Researcher: A methionine near the end of Si:ch73-211l13.2, from Nothobranchius, sits among lysines on a helix where our nanobody is modelled.

The target, possibly one domain of the protein: MEGTSASTTLDRKNISNTAPRKAGKARCKWTDDEVKAVERHLLHFITSCKVPDKKECDSCIQAELAALKGRDWVAVKYYIHNRILTLKRKMNK

The starting nanobody: QVQLVETGGGLVQAGGSLRLSCVASGGSSIPVMEGWFRQAPGKERDFVAGILVANGNTYYQDSVKGRFTISRDNAKNTVYLQMNSLKPEDTAVYYCKAVASDLSRPGALYPVWGRGTLVTVSS

The two are predicted to dock like this:
């Protein structure tokens, strides 16, 4: 479990937590298509700094099955949570 | 690119008040979070107050709670910092900051700084 769904913000513009712990698909970064799909439904959680619950994440996945077929609700929740953390860090720098 | 311009700095006596304004303009980027920082001579730039654009939630450094109020006028794209009960240790250059969403790059967030406005509180 550790290091896989890591809360690290691997999509950061110029800071990638690269040499990440592991290789392979277990640590796949989010593609632009996946990001677009999540943002169509859940952007307001990021901008309001609120973490979506399971039902909200599931609704997003159901609406975007093609783009999000490799993600479960936990991955979506952590993606949003990491985006909130990134927003806060960019504000504090 | 969003551009930020601060106004409202100046000289004020201890116990007095000032209101700082920061107008955001330009670009296709949308501010998500806005705030104020300050830098006293010889010190690092410190967070003062922040506001989420979407819901108006506010955040304050402990030393200014109860004295400073951040607010936003969405129609004017302007964020304010009302500073009351000012003390000499509030003397600093105050900077407006925004974190904006880049509509042309999915997931991108980037900071923008204003030029700063000087606040001097005399004893």
């Amino acid at each position: 479990m550790e290091g896989t769904s890591a809360s690290t913000t691997l999509d950061r513009k110029n800071i990638s937590n690269t040499a990440p712990r592991k290789a392979g698909k277990a640590r796949c970064k989010w593609t632009d298509d996946e990001v677009k799909a999540v943002e169509r439904h859940l952007l307001h959680f990021i901008t309001s700094c609120k973490v979506p619950d399971k039902k909200e994440c599931d609704s997003c996945i159901q609406a975007e099955l093609a783009a999000l077929k490799g993600r479960d609700w936990v991955a979506v929740k952590y993606y949003i949570h990491n985006r909130i953390l990134t927003l806060k860090r960019k504000m504090n720098k | 690119q969003v551009q930020l311009v601060e106004t409202g700095g100046g000289l004020v006596q201890a116990g007095g008040s000032l209101r700082l304004s920061c107008v955001a303009s330009g670009g296709s980027s949308i501010p998500v979070m806005e705030g104020w920082f300050r830098q006293a001579p010889g010190k690092e730039r410190d967070f003062v107050a922040g506001i989420l654009v979407a819901n108006g939630n506010t955040y304050y450094q402990d030393s200014v709670k109860g004295r400073f109020t951040i607010s936003r006028d969405n129609a004017k794209n302007t964020v304010y910092l009302q500073m009351n009960s000012l003390k000499p240790e509030d003397t600093a250059v105050y900077y407006c900051k925004a974190v904006a969403s880049d509509l042309s790059r999915p997931g991108a967030l980037y900071p923008v700084w204003g030029r700063g406005t000087l606040v001097t509180v005399s004893s």

How does it engage that methionine, M91?

Modeller: Through its own M33, F37, K97 and V99, numbering sequentially along each chain. Every structure and binding effect here is computed, not measured.

Researcher: What about V32L/S101L? V32 in CDR1 touches target T47 and L87, while S101 in CDR3 has no steady partner.

Modeller: This candidate is a better predicted binder and becomes the incumbent. L32 keeps both contacts, L101 reaches target L43, and L109 adds target R83. Burying more nonpolar surface probably helps, though neither change is isolated.

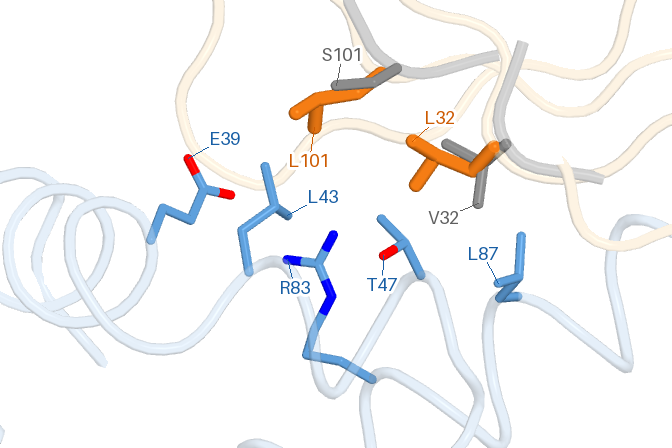
V32L/S101L near target L43, T47 and L87, with old side chains gray, new ones orange and target residues blue. The close-ups each come from a single predicted structure, whose polar contacts are dashed; only those that persist from model to model count as bonds in the text.

Researcher: And M33Y/A108Q/L109F? M33 in CDR1 meets target L87 and M91. In CDR3, A108 grazes target R83, and L109 lies against R83, T86, L87 and K90.

Modeller: Predicted binding is about level, so the incumbent stays. F109 adds target I46, and Q108 remains marginal. Y33 hydrogen-bonds to target M91's backbone, but K97 loses its own bond there, so gains and losses may cancel.

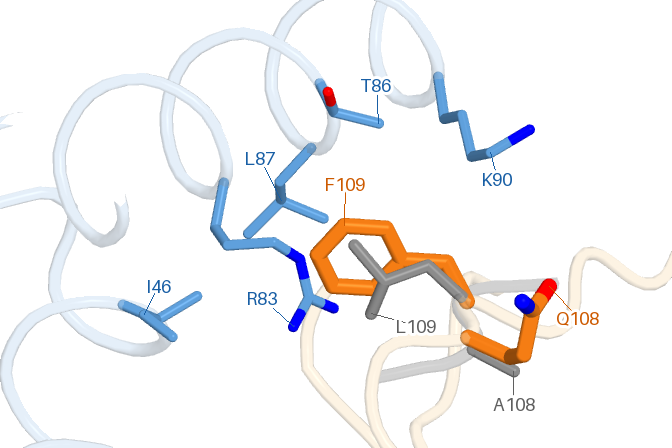
L109F and A108Q with target I46, R83, T86, L87 and K90.

Researcher: N55Y/P111F? N55 in CDR2 only brushes target S48, as P111 in CDR3 does target K90.

Modeller: It is far less likely to bind, by the model, and has no reliable placement. Either ring might crowd the interface's edge.

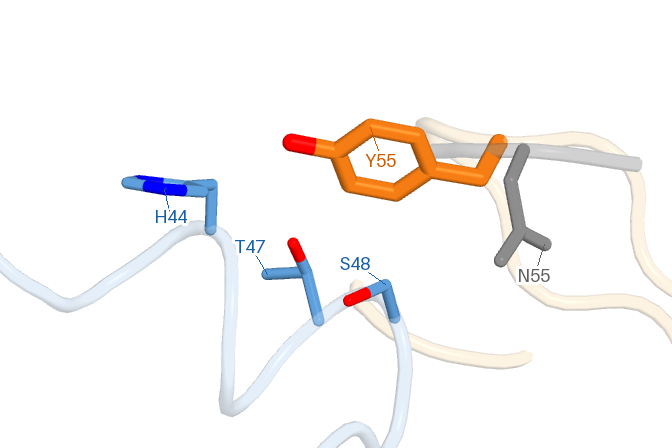
N55Y beside target H44, T47 and S48.

Researcher: Suppose M33Y/L109F comes with I30Y, at a CDR1 position lacking steady contact?

Modeller: The prediction hardly moves, and nothing is kept. Y30 finds no partner, F109 again reaches target I46, and Y33 again displaces K97 as the partner of target M91's backbone.

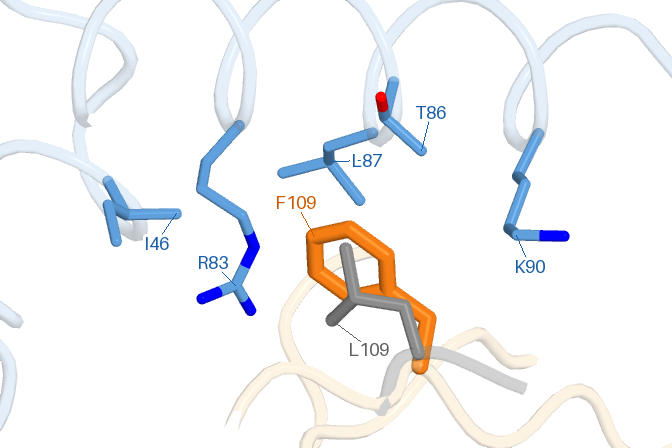
L109F with target I46, R83, T86, L87 and K90.

Researcher: What does L101E do to the residue resting on target L43?

Modeller: It gives a poorer predicted binder. E101 forms a salt bridge with target R83 but sits near the like-charged E39, and G107 loses its backbone hydrogen bonds to both. The salt bridge apparently cannot repay that and the lost leucine contact.

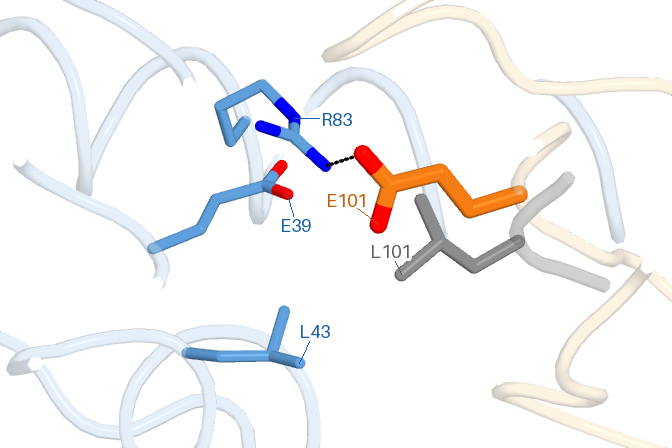
L101E among target E39, L43 and R83.

Researcher: G35S/L101W/L109G? G35 in CDR1 skims target M91, L101 meets target L43, and L109 covers the patch around target L87.

Modeller: This is a much poorer predicted binder, with no trustworthy pose. Stripping away L109's side chain plausibly leaves a hole, but the other changes could also contribute.

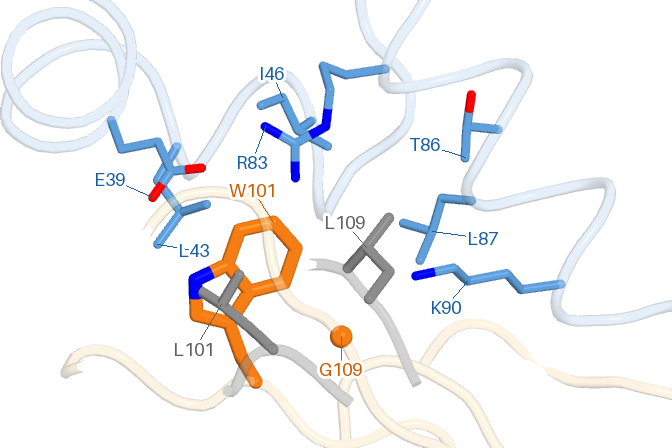
L109G and L101W near target L43, R83, L87 and K90.

Researcher: And L101F alone, at that contact with target L43?

Modeller: By the model, it is less likely to bind. F101 touches target L43 and E39, while L52 loses target S48. Since glutamate also falls short, leucine's shape may matter alongside its nonpolar character.

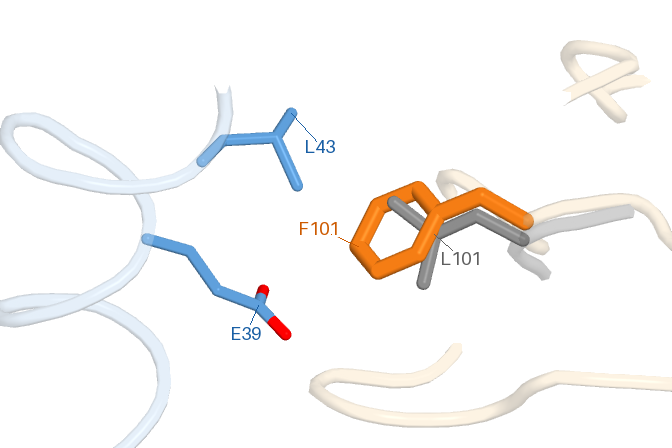
L101F by target E39 and L43, with the old binder laid onto the new pose.

Researcher: E34D/K97N? E34 in CDR1 grazes target M91. K97 in CDR3 touches M91 and hydrogen-bonds to the target backbone at K90, M91 and K93.

Modeller: The candidate is far less likely to bind, by the model, and its position is uncertain. Lysine's long, charged arm suits exposed carbonyls at a helix end. Asparagine probably cannot reach them, though E34D may share the blame.

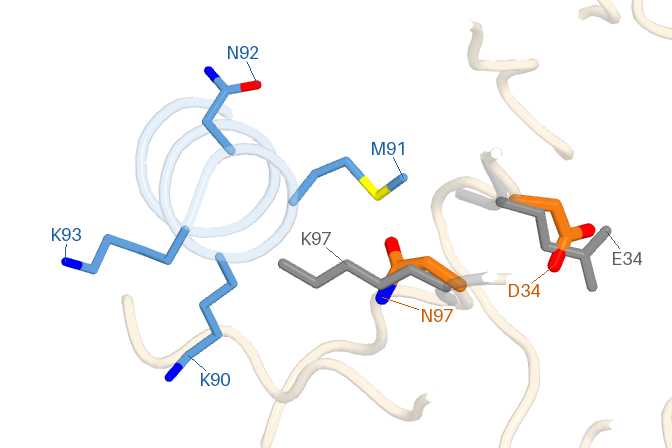
K97N and E34D near target K90 through K93, with the variant laid onto the earlier pose.

Researcher: How about N55V/A108Q/L109F? N55 and A108 skim target S48 and R83 respectively, and L109 covers the patch around target L87.

Modeller: That makes a better predicted binder, and all three changes enter the incumbent. V55 settles against target S48, while F109 gains target I46 and gives up K90. The CDR3 pair is neutral alongside M33Y, so the compact valine may be helping, but it is never tested alone.

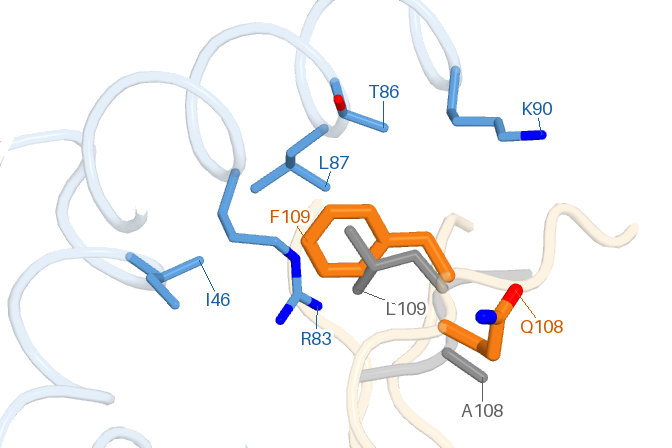
L109F and A108Q against target I46, R83, T86, L87 and K90.

Researcher: G35Y/L101P/G107R? G35 brushes target M91, L101 meets target L43, and G107 in CDR3 hydrogen-bonds through its backbone to target E39.

Modeller: It is a far poorer predicted binder, without a dependable pose. Large side chains may not fit where the glycines sit, and proline could distort the loop.

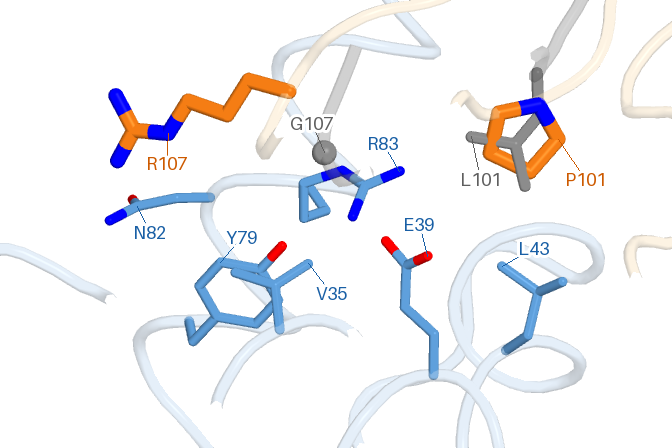
G107R and L101P near target V35, E39, L43 and R83.

Researcher: G35L/L52N/L101S? G35 and L101 sit as before, and L52 in CDR2 touches target C49.

Modeller: The model finds it much less likely to bind and cannot place it reliably. Both contacting leucines turn polar, plausibly sacrificing nonpolar burial, while L35 adds bulk.

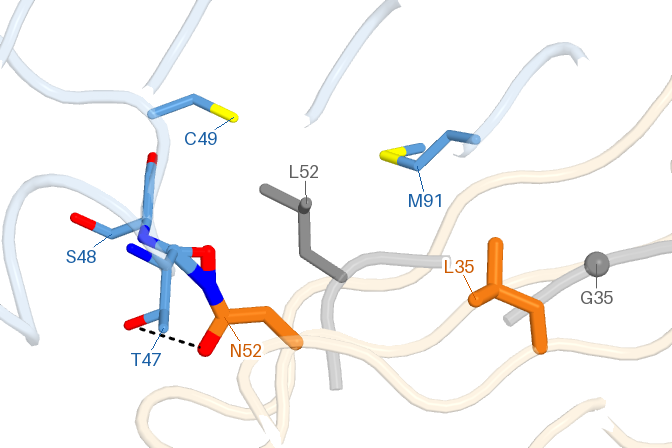
L52N and G35L near target T47, S48, C49 and M91.

Researcher: What of M33Y/P111T? M33 still meets target L87 and M91, and P111 now has no steady partner.

Modeller: This is a better predicted binder and takes over as incumbent. Y33 bonds to target M91's backbone, and L52 and Y59 close around that methionine as F37 and K97 leave it. T111 only grazes target K90. Earlier M33Y candidates come out level, so the benefit may depend on P111T or the surrounding sequence.

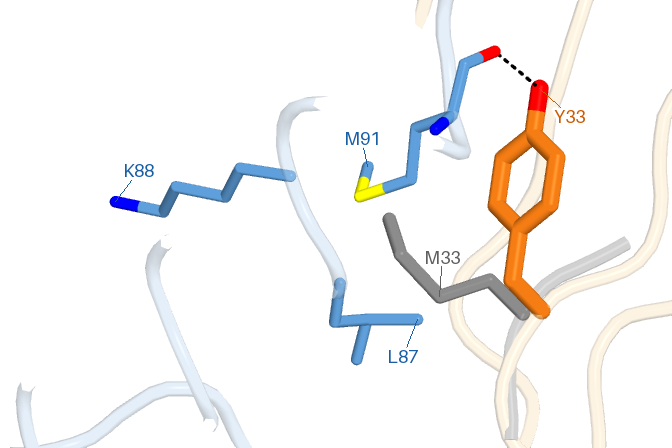
M33Y beside target L87, K88 and M91.

Researcher: And I30N, where the isoleucine now brushes target L43?

Modeller: It is more likely to bind, by the model, and is carried forward. Yet N30 has no steady partner, and L32, A54 and G107 lose target L87, T47 and E39 respectively. The contacts do not explain the gain.

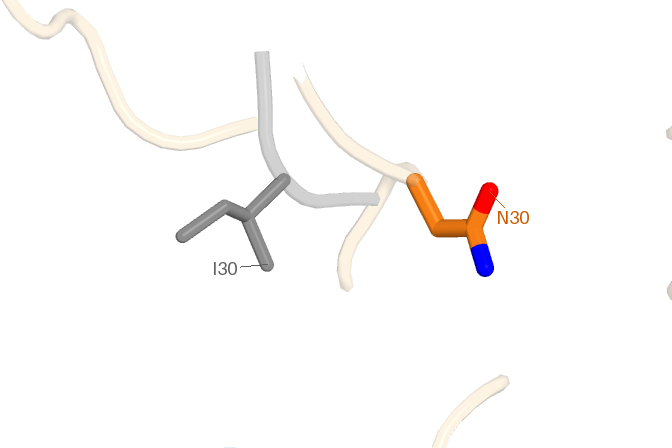
I30N with the old binder laid onto the new pose and no target residue close enough to draw.

Researcher: Y33I/G107S? Y33 touches target M91 and bonds to its backbone, while G107's backbone bonds to target R83.

Modeller: The result is a far poorer predicted binder. I33 touches target L87 and M91 but cannot supply tyrosine's hydrogen bond. S107 keeps target R83 and adds V35, while P106 loses target D32. The missing bond or a shifted CDR3 could be responsible.

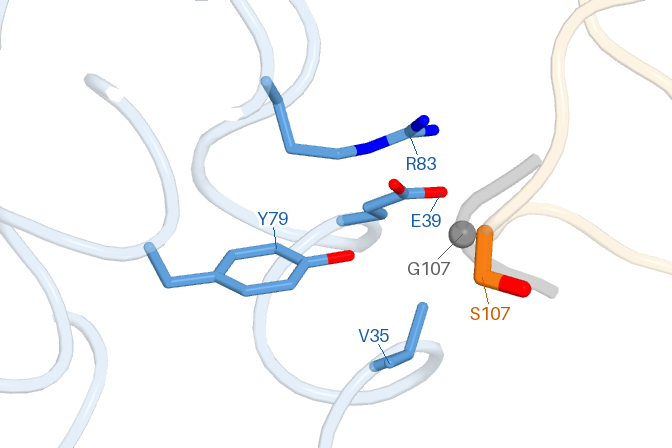
G107S among target V35, E39, Y79 and R83.

Researcher: L52D, where the leucine lies against target C49 and M91?

Modeller: By the model, it is far less likely to bind. D52 loses both contacts and merely skims target T47. A short, charged side chain seems ill suited to those nonpolar, sulfur-bearing neighbours.

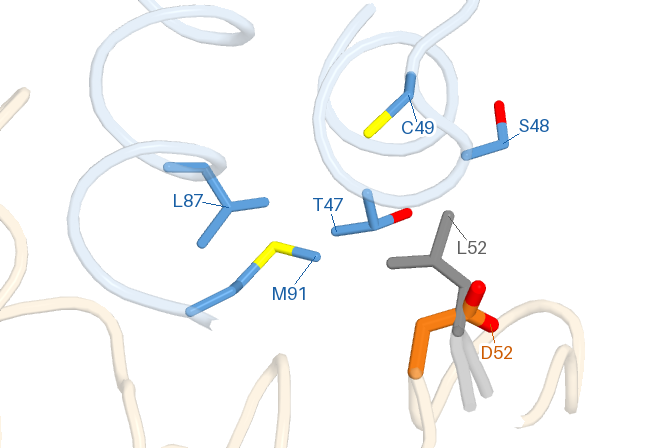
L52D near target T47, S48, C49, L87 and M91.

Researcher: P31I/T58K/Y110M, in CDR1, CDR2 and CDR3 respectively? None has steady target contact.

Modeller: Predicted binding is essentially unchanged, and the incumbent stands. The replacements find no partners either, which probably explains it.

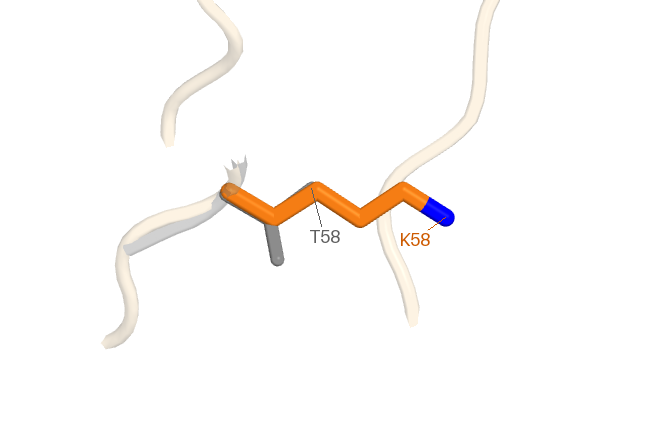
T58K, with no target residue close enough to draw.

Researcher: And V53I, at a CDR2 position without a steady partner?

Modeller: It ties with the incumbent in predicted binding and is not kept. I53 stays out of contact, and its neighbour A54 regains target T47 to no evident benefit.

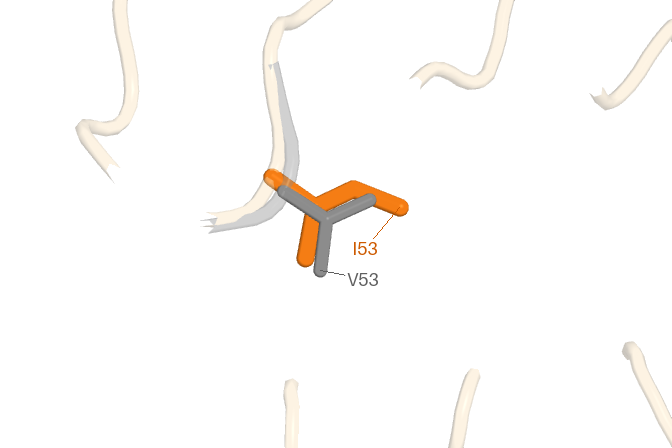
V53I, with no target residue near enough to show.

Researcher: Which design comes out best?

Modeller: The one carrying I30N/V32L/M33Y/N55V/S101L/A108Q/L109F/P111T. It is a far better predicted binder than the start, with a confidently modelled interface.

Its sequence: QVQLVETGGGLVQAGGSLRLSCVASGGSSNPLYEGWFRQAPGKERDFVAGILVAVGNTYYQDSVKGRFTISRDNAKNTVYLQMNSLKPEDTAVYYCKAVALDLSRPGQFYTVWGRGTLVTVSS

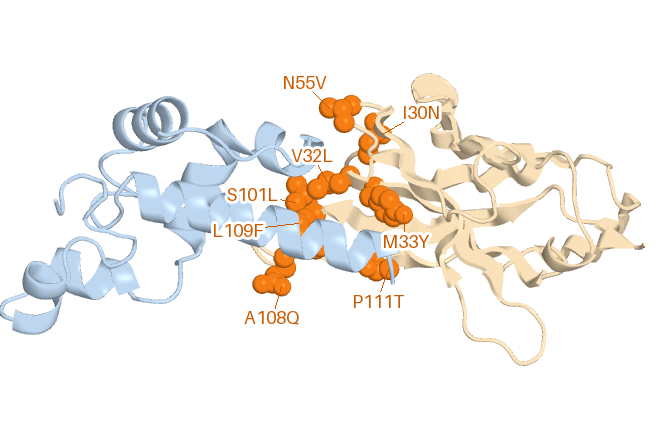
The final complex, target pale blue and binder pale orange, with side chains that differ from the start as orange spheres.

Researcher: So what does this target want?

Modeller: The predictions favor surrounding target M91 with binder Y33, L52 and Y59, with hydrogen bonds from Y33 and K97 to the nearby target backbone. They favor nonpolar side chains elsewhere: L101 on target L43, V99 and F109 around target L87 and K90, L32 on target T47, and V55 on target S48. Binder P106 rests by target V35, and G107 offers its backbone to target R83.

They disfavor aspartate at binder position 52, and glutamate or phenylalanine at 101. Replacing G35, G107 or K97, or shrinking 109 to glycine, also looks risky, although that evidence comes only from combined changes.